Researcher: The target is a putative zinc ribbon domain-containing protein from Archaea, possibly just one domain of it, and the binder is a 93-residue minibinder.

Target sequence: MVDCESCGMPMEKLGDFGGGKMENRFCVHCCDGEGNLKSREEVRSGMARFMMSPEGETMLGRKIESIEEAEKLAEAHMSNMPAWKD

Starting binder: GKKKKKKKVFKKLKKKFLKKIKKKIEKEAKKLLEKGLSKKEVLLILKLNFWDHIRVYLAEVNDLDIEVTEEQIKEFEKALDKSMENAVEKLLQ

Predicted structure:
Amino acid sequence: MVDCESCGMPMEKLGDFGGGKMENRFCVHCCDGEGNLKSREEVRSGMARFMMSPEGETMLGRKIESIEEAEKLAEAHMSNMPAWKD
Amino acid sequence: GKKKKKKKVFKKLKKKFLKKIKKKIEKEAKKLLEKGLSKKEVLLILKLNFWDHIRVYLAEVNDLDIEVTEEQIKEFEKALDKSMENAVEKLLQ
Repeated sequence: MVDCESCGMPMEKLGDFGGGKMENRFCVHCCDGEGNLKSREEVRSGMARFMMSPEGETMLGRKIESIEEAEKLAEAHMSNMPAWKD
Repeated sequence: GKKKKKKKVFKKLKKKFLKKIKKKIEKEAKKLLEKGLSKKEVLLILKLNFWDHIRVYLAEVNDLDIEVTEEQIKEFEKALDKSMENAVEKLLQ
């Protein structure tokens, strides 16, 4: 098990890895269809939308009602990741 | 027997995993608090970062032919949530 260097998602099965490539440092959610890392803004927006989804609400135990709040939290999370460290 | 050994193995794996994940949680919580985030903000980010680790761990346990009950899953979730709260509280002192 390795953690996605962009978002921290644990990757174990082939389908977890960007582009279906086990050598990829990034997960499917952070990559385009070819396995290349998306822009910081694209990853942040996707993470924020997940946090606001029903699945994200269940995981977090509360509803985040503002996309601005979700993007702030997503950015704070990403800034600790190897791909995005400031 | 073999069934009793699998139950002991599960408990040992659970303990080992929780110890490892607590260390990761404390490290990440410290970084987030140093950035000036509130307790609530830190806890939300910790959940975002570490919730999927339960999924991967349960998949590893399933591969070991160990039966995992719904009650055991809830124990993991509760223990993980408690570990996150404890890490933040400890660091704020």

What is the site like?

Modeller: The target's helices present hydrophobic M47, F50, M51, M59, L60 and L73, along with K72, H77 and N80. Its strands contribute D3, M9 and P10, and its loops E12 and R62. Every structure and every shift in binding here comes from computation, with no measurement to confirm it.

Researcher: Binder E41, on helix 2, forms a salt bridge with target K72 and rests against L73. What does E41->S do?

Modeller: Computed binding goes down, and the candidate cannot be placed reliably. Serine is probably too short to reach either partner, and it lacks the charge to pair with lysine.

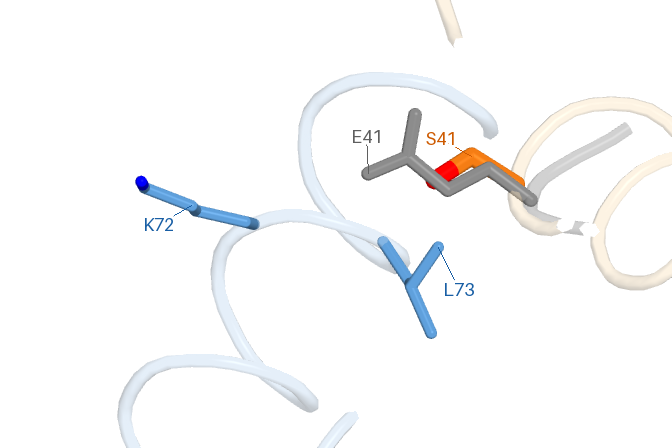
E41->S beside target K72 and L73, with the old side chain gray, the new one orange and target residues blue. In every panel, a dashed line is a polar contact in that particular model; a bond that most other predictions lack is treated as absent in the text.

Researcher: On the same helix, I45 lies against target L73 and H77. How about I45->H?

Modeller: It scores below the parent, with an uncertain pose. A polar ring may fit poorly where a branched hydrocarbon meets leucine.

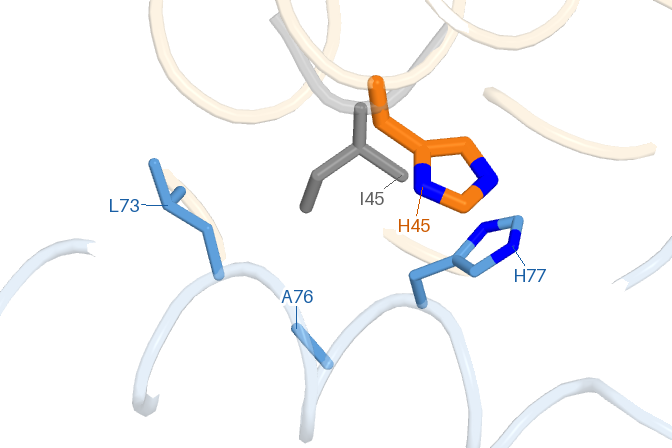
I45->H, overlaid on the parent's pose, with target L73, A76 and H77.

Researcher: Binder D52 touches target P10. And D52->N?

Modeller: Computed binding holds about level. The charge may matter little, though the pose is too doubtful to say what asparagine touches.

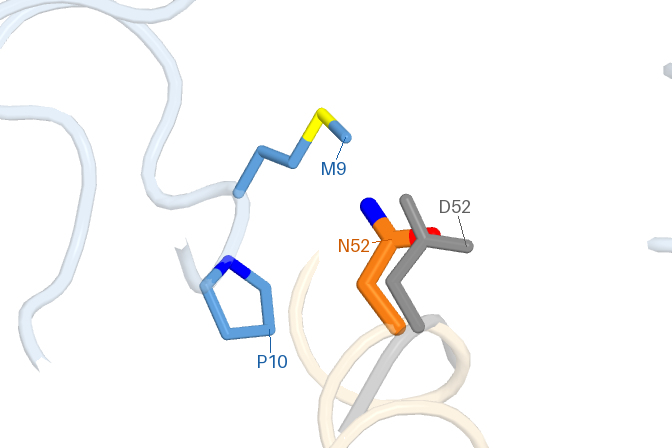
D52->N near target M9 and P10.

Researcher: Back at I45, against target L73 and H77, what about I45->L?

Modeller: The candidate scores alongside the parent, which stays. Leucine keeps L73 but loses H77, so the retained hydrophobic contact may suffice here.

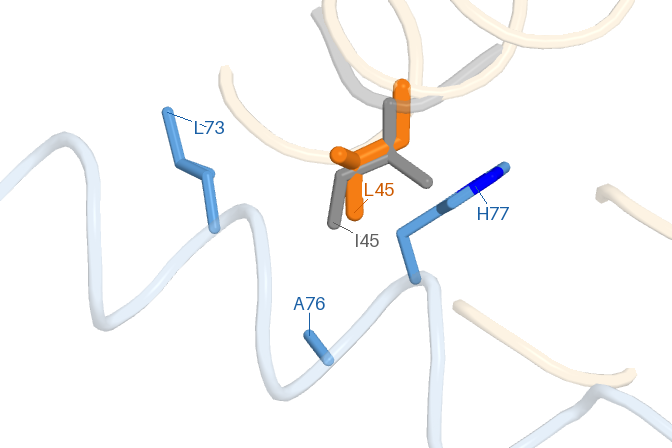
I45->L with target L73, A76 and H77.

Researcher: Binder L44 nestles among target L60, R62 and L73. How does L44->Y fare?

Modeller: It is less likely to bind, by the model, and no dependable pose emerges. Tyrosine may be too bulky for that space.

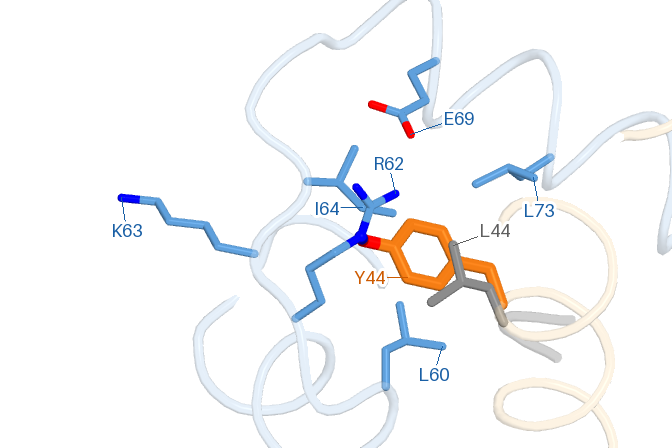
L44->Y among target L60, R62, I64 and L73.

Researcher: Binder H53 hydrogen-bonds to target D3 and leans on P10. What comes of H53->R?

Modeller: Computed binding is essentially unchanged, so histidine stays. Arginine forms a salt bridge with D3 but gives up P10, plausibly an even trade.

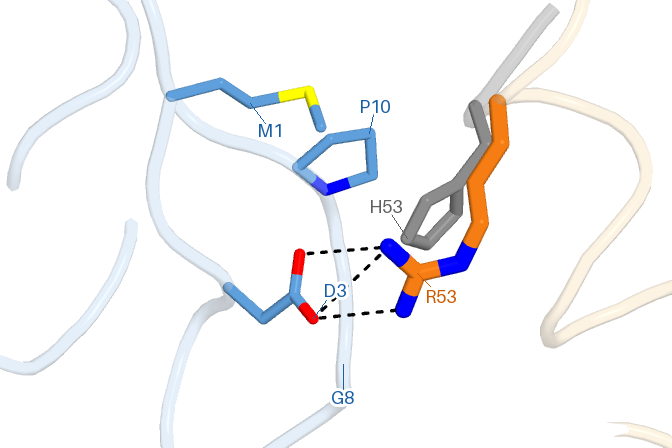
H53->R with target M1, D3, G8 and P10.

Researcher: On helix 1, K31 lies against target N80. What about K31->Q?

Modeller: This candidate scores above the parent and replaces it. Glutamine still touches N80, and binder E28 gains a hydrogen bond to target H77. Removing the neighbouring positive charge may free E28 to make it.

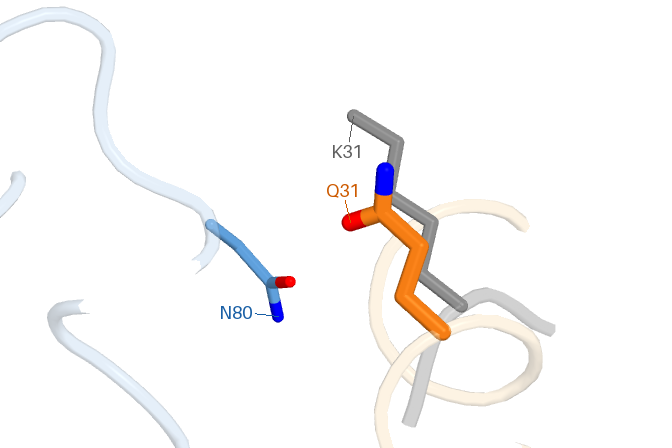
K31->Q beside target N80.

Researcher: Binder L48 sits among target M47, F50, M51 and M59. And L48->S?

Modeller: Computed binding goes down sharply, and the placement becomes unreliable. A small hydroxyl side chain presumably leaves that hydrophobic pocket unfilled.

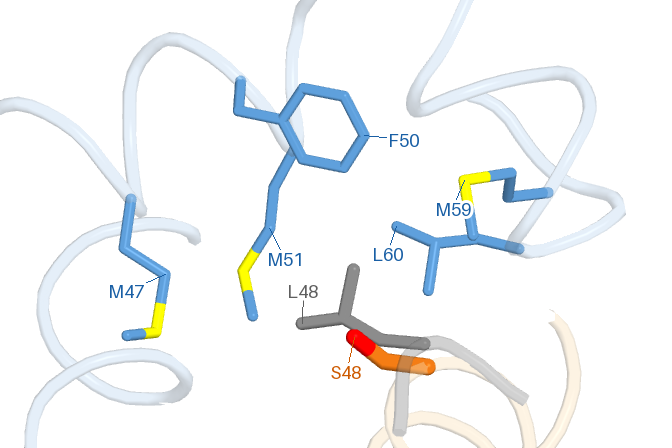
L48->S among target M47, F50, M51, M59 and L60.

Researcher: In the parent with Q31, I45 still contacts target L73 and H77. What does I45->L do here?

Modeller: This time it scores below the parent, without a trustworthy pose. The contacts don't explain the difference, but leucine seems a borderline fit, and an edit's outcome can depend on its background.

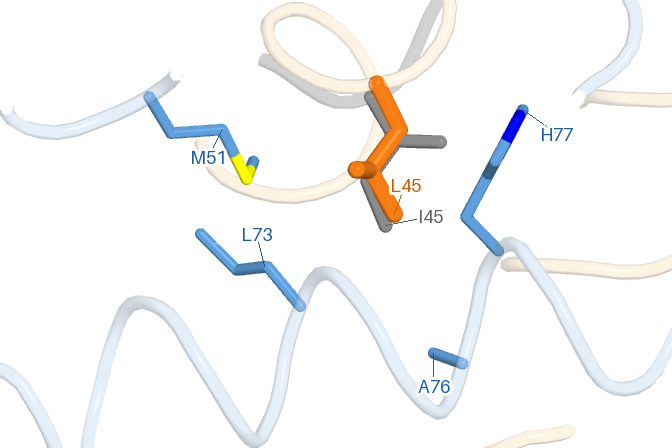
I45->L with target M51, L73, A76 and H77.

Researcher: Binder K40 only grazes target R62. How about K40->E?

Modeller: Computed binding goes up, and E40 is carried forward. It makes a salt bridge with R62, likely turning repulsion into attraction. Elsewhere, binder V56 loses contact with target E12 and binder D63 comes near that like charge, apparently without cancelling the gain.

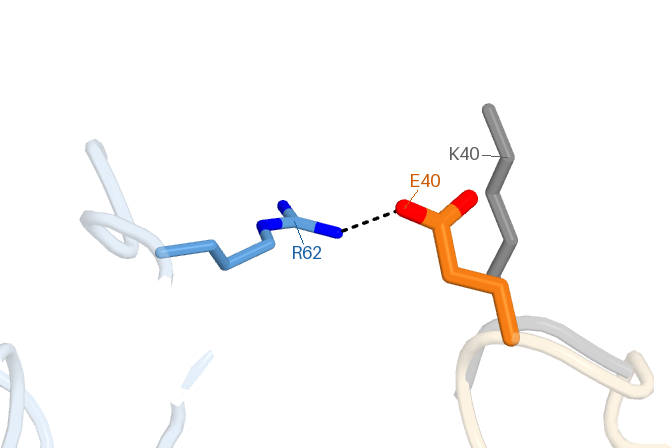
K40->E beside target R62.

Researcher: With E40 paired to target R62, what happens with E40->S?

Modeller: By the model, it is less likely to bind. Serine still hydrogen-bonds to R62, which suggests that the negative charge is worth more than a neutral polar contact.

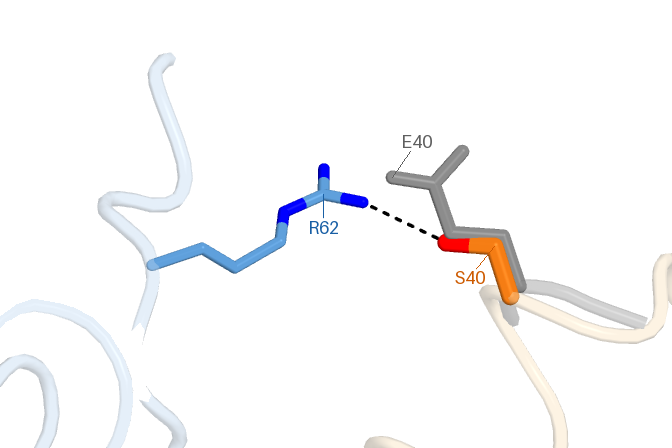
E40->S beside target R62.

Researcher: Binder N49 now just brushes target C7, G8, M9 and H77. And N49->V?

Modeller: It scores above the parent and becomes the new one. Valine settles against H77. A compact nonpolar group probably covers the ring better than an amide, which is costly to take out of water.

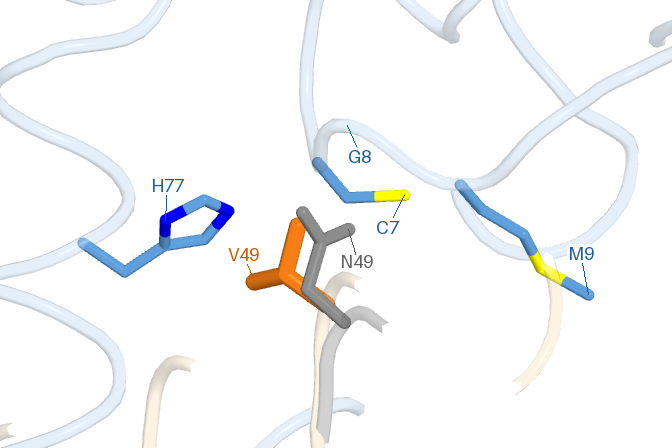
N49->V near target C7, G8, M9 and H77.

Researcher: What about I45->V, where isoleucine meets target L73 and H77?

Modeller: Computed binding hardly moves, and I45 stays. Valine keeps both contacts, perhaps because it branches near the backbone as isoleucine does.

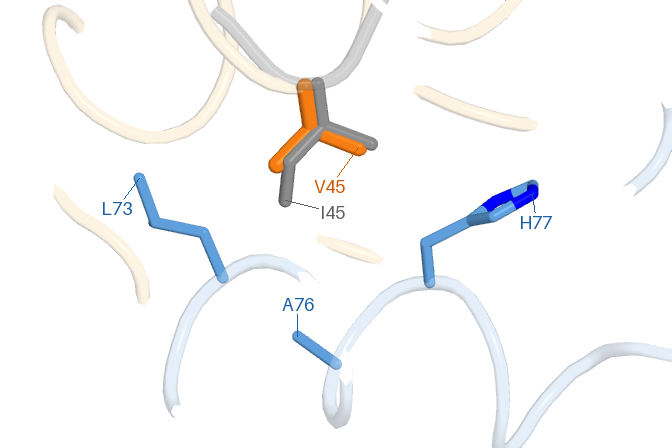
I45->V with target L73, A76 and H77.

Researcher: The binder's own I73, on helix 3, has no consistent target contact. What does I73->V do?

Modeller: It scores level with the parent and is not kept. Valine makes no lasting contact either, so this small trim probably leaves the interface alone.

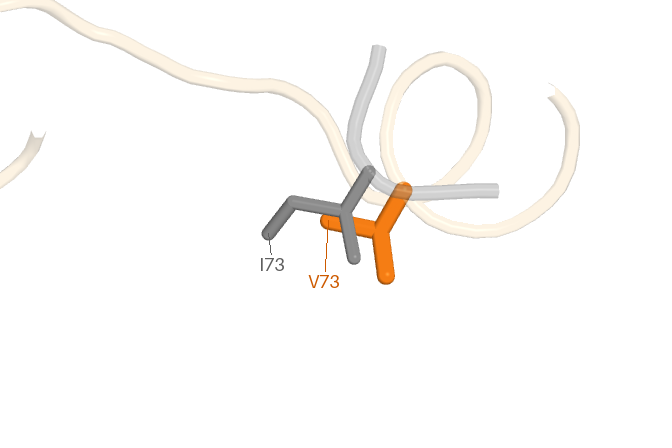
I73->V, with no target residue near enough to draw.

Researcher: Returning to L48, among target M47, F50, M51 and M59, how does L48->Y fare?

Modeller: It is about as likely to bind, by the model, so leucine remains. Tyrosine keeps those partners and also reaches M9. The pocket seems to need hydrophobic bulk without rewarding extra size.

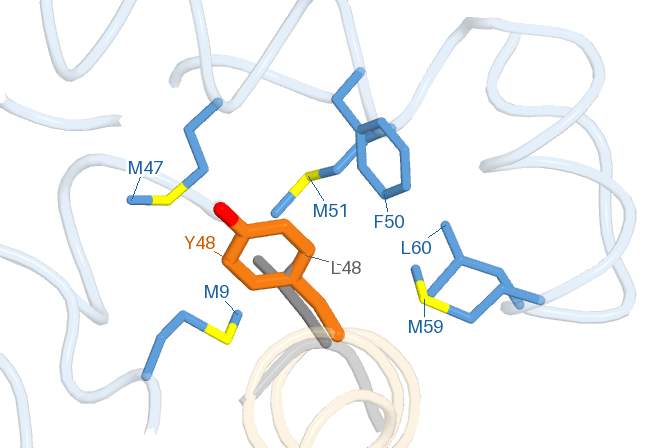
L48->Y among target M9, M47, F50, M51, M59 and L60.

Researcher: Binder W51 rests on target M59. And W51->F?

Modeller: Computed binding goes up, and the edit is kept. Phenylalanine rests on M59 too, so the contacts alone don't explain the gain. The smaller ring may sit more comfortably against methionine.

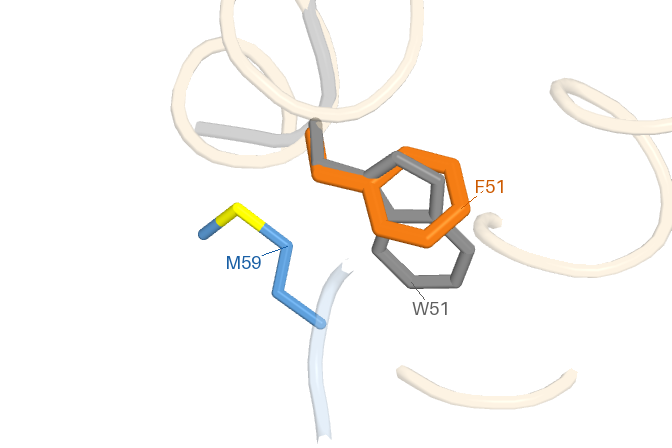
W51->F beside target M59.

Researcher: Which design comes out best overall?

Modeller: The one combining K31->Q, K40->E, N49->V and W51->F. It scores far above the start, and its predicted interface is confident.

Final binder: GKKKKKKKVFKKLKKKFLKKIKKKIEKEAKQLLEKGLSKEEVLLILKLVFFDHIRVYLAEVNDLDIEVTEEQIKEFEKALDKSMENAVEKLLQ

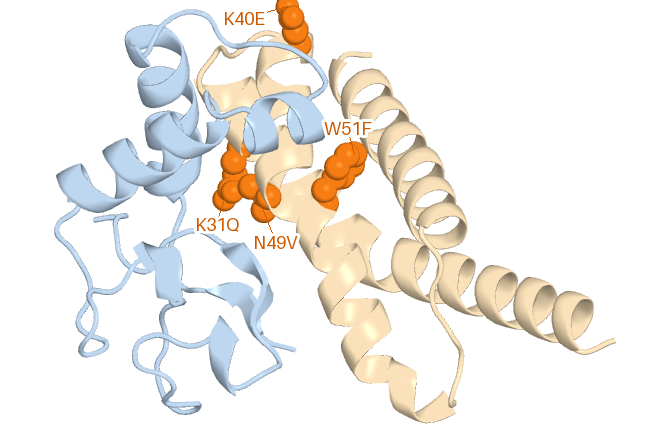
The final complex, target pale blue and binder pale orange, with side chains that differ from the start as orange spheres.

Researcher: So what does this target want from a binder?

Modeller: The predictions favor a hydrophobic core along binder helix 2. Position 48 needs a sizeable side chain, leucine or tyrosine, against target M47, F50 and M51. Leucine suits 44, isoleucine or valine suits 45 against target L73 and H77, valine suits 49 against H77, and phenylalanine suits 51 against M59.

Around that core, they favor glutamates at binder 40 and 41, facing target R62 and K72, and glutamine over lysine at 31, beside target N80. Histidine or arginine serves at 53, facing target D3.

They disfavor serine at binder 48 most strongly, and also serine in place of either glutamate, lysine at 40, tyrosine at 44 and histidine at 45, where leucine is a risk as well.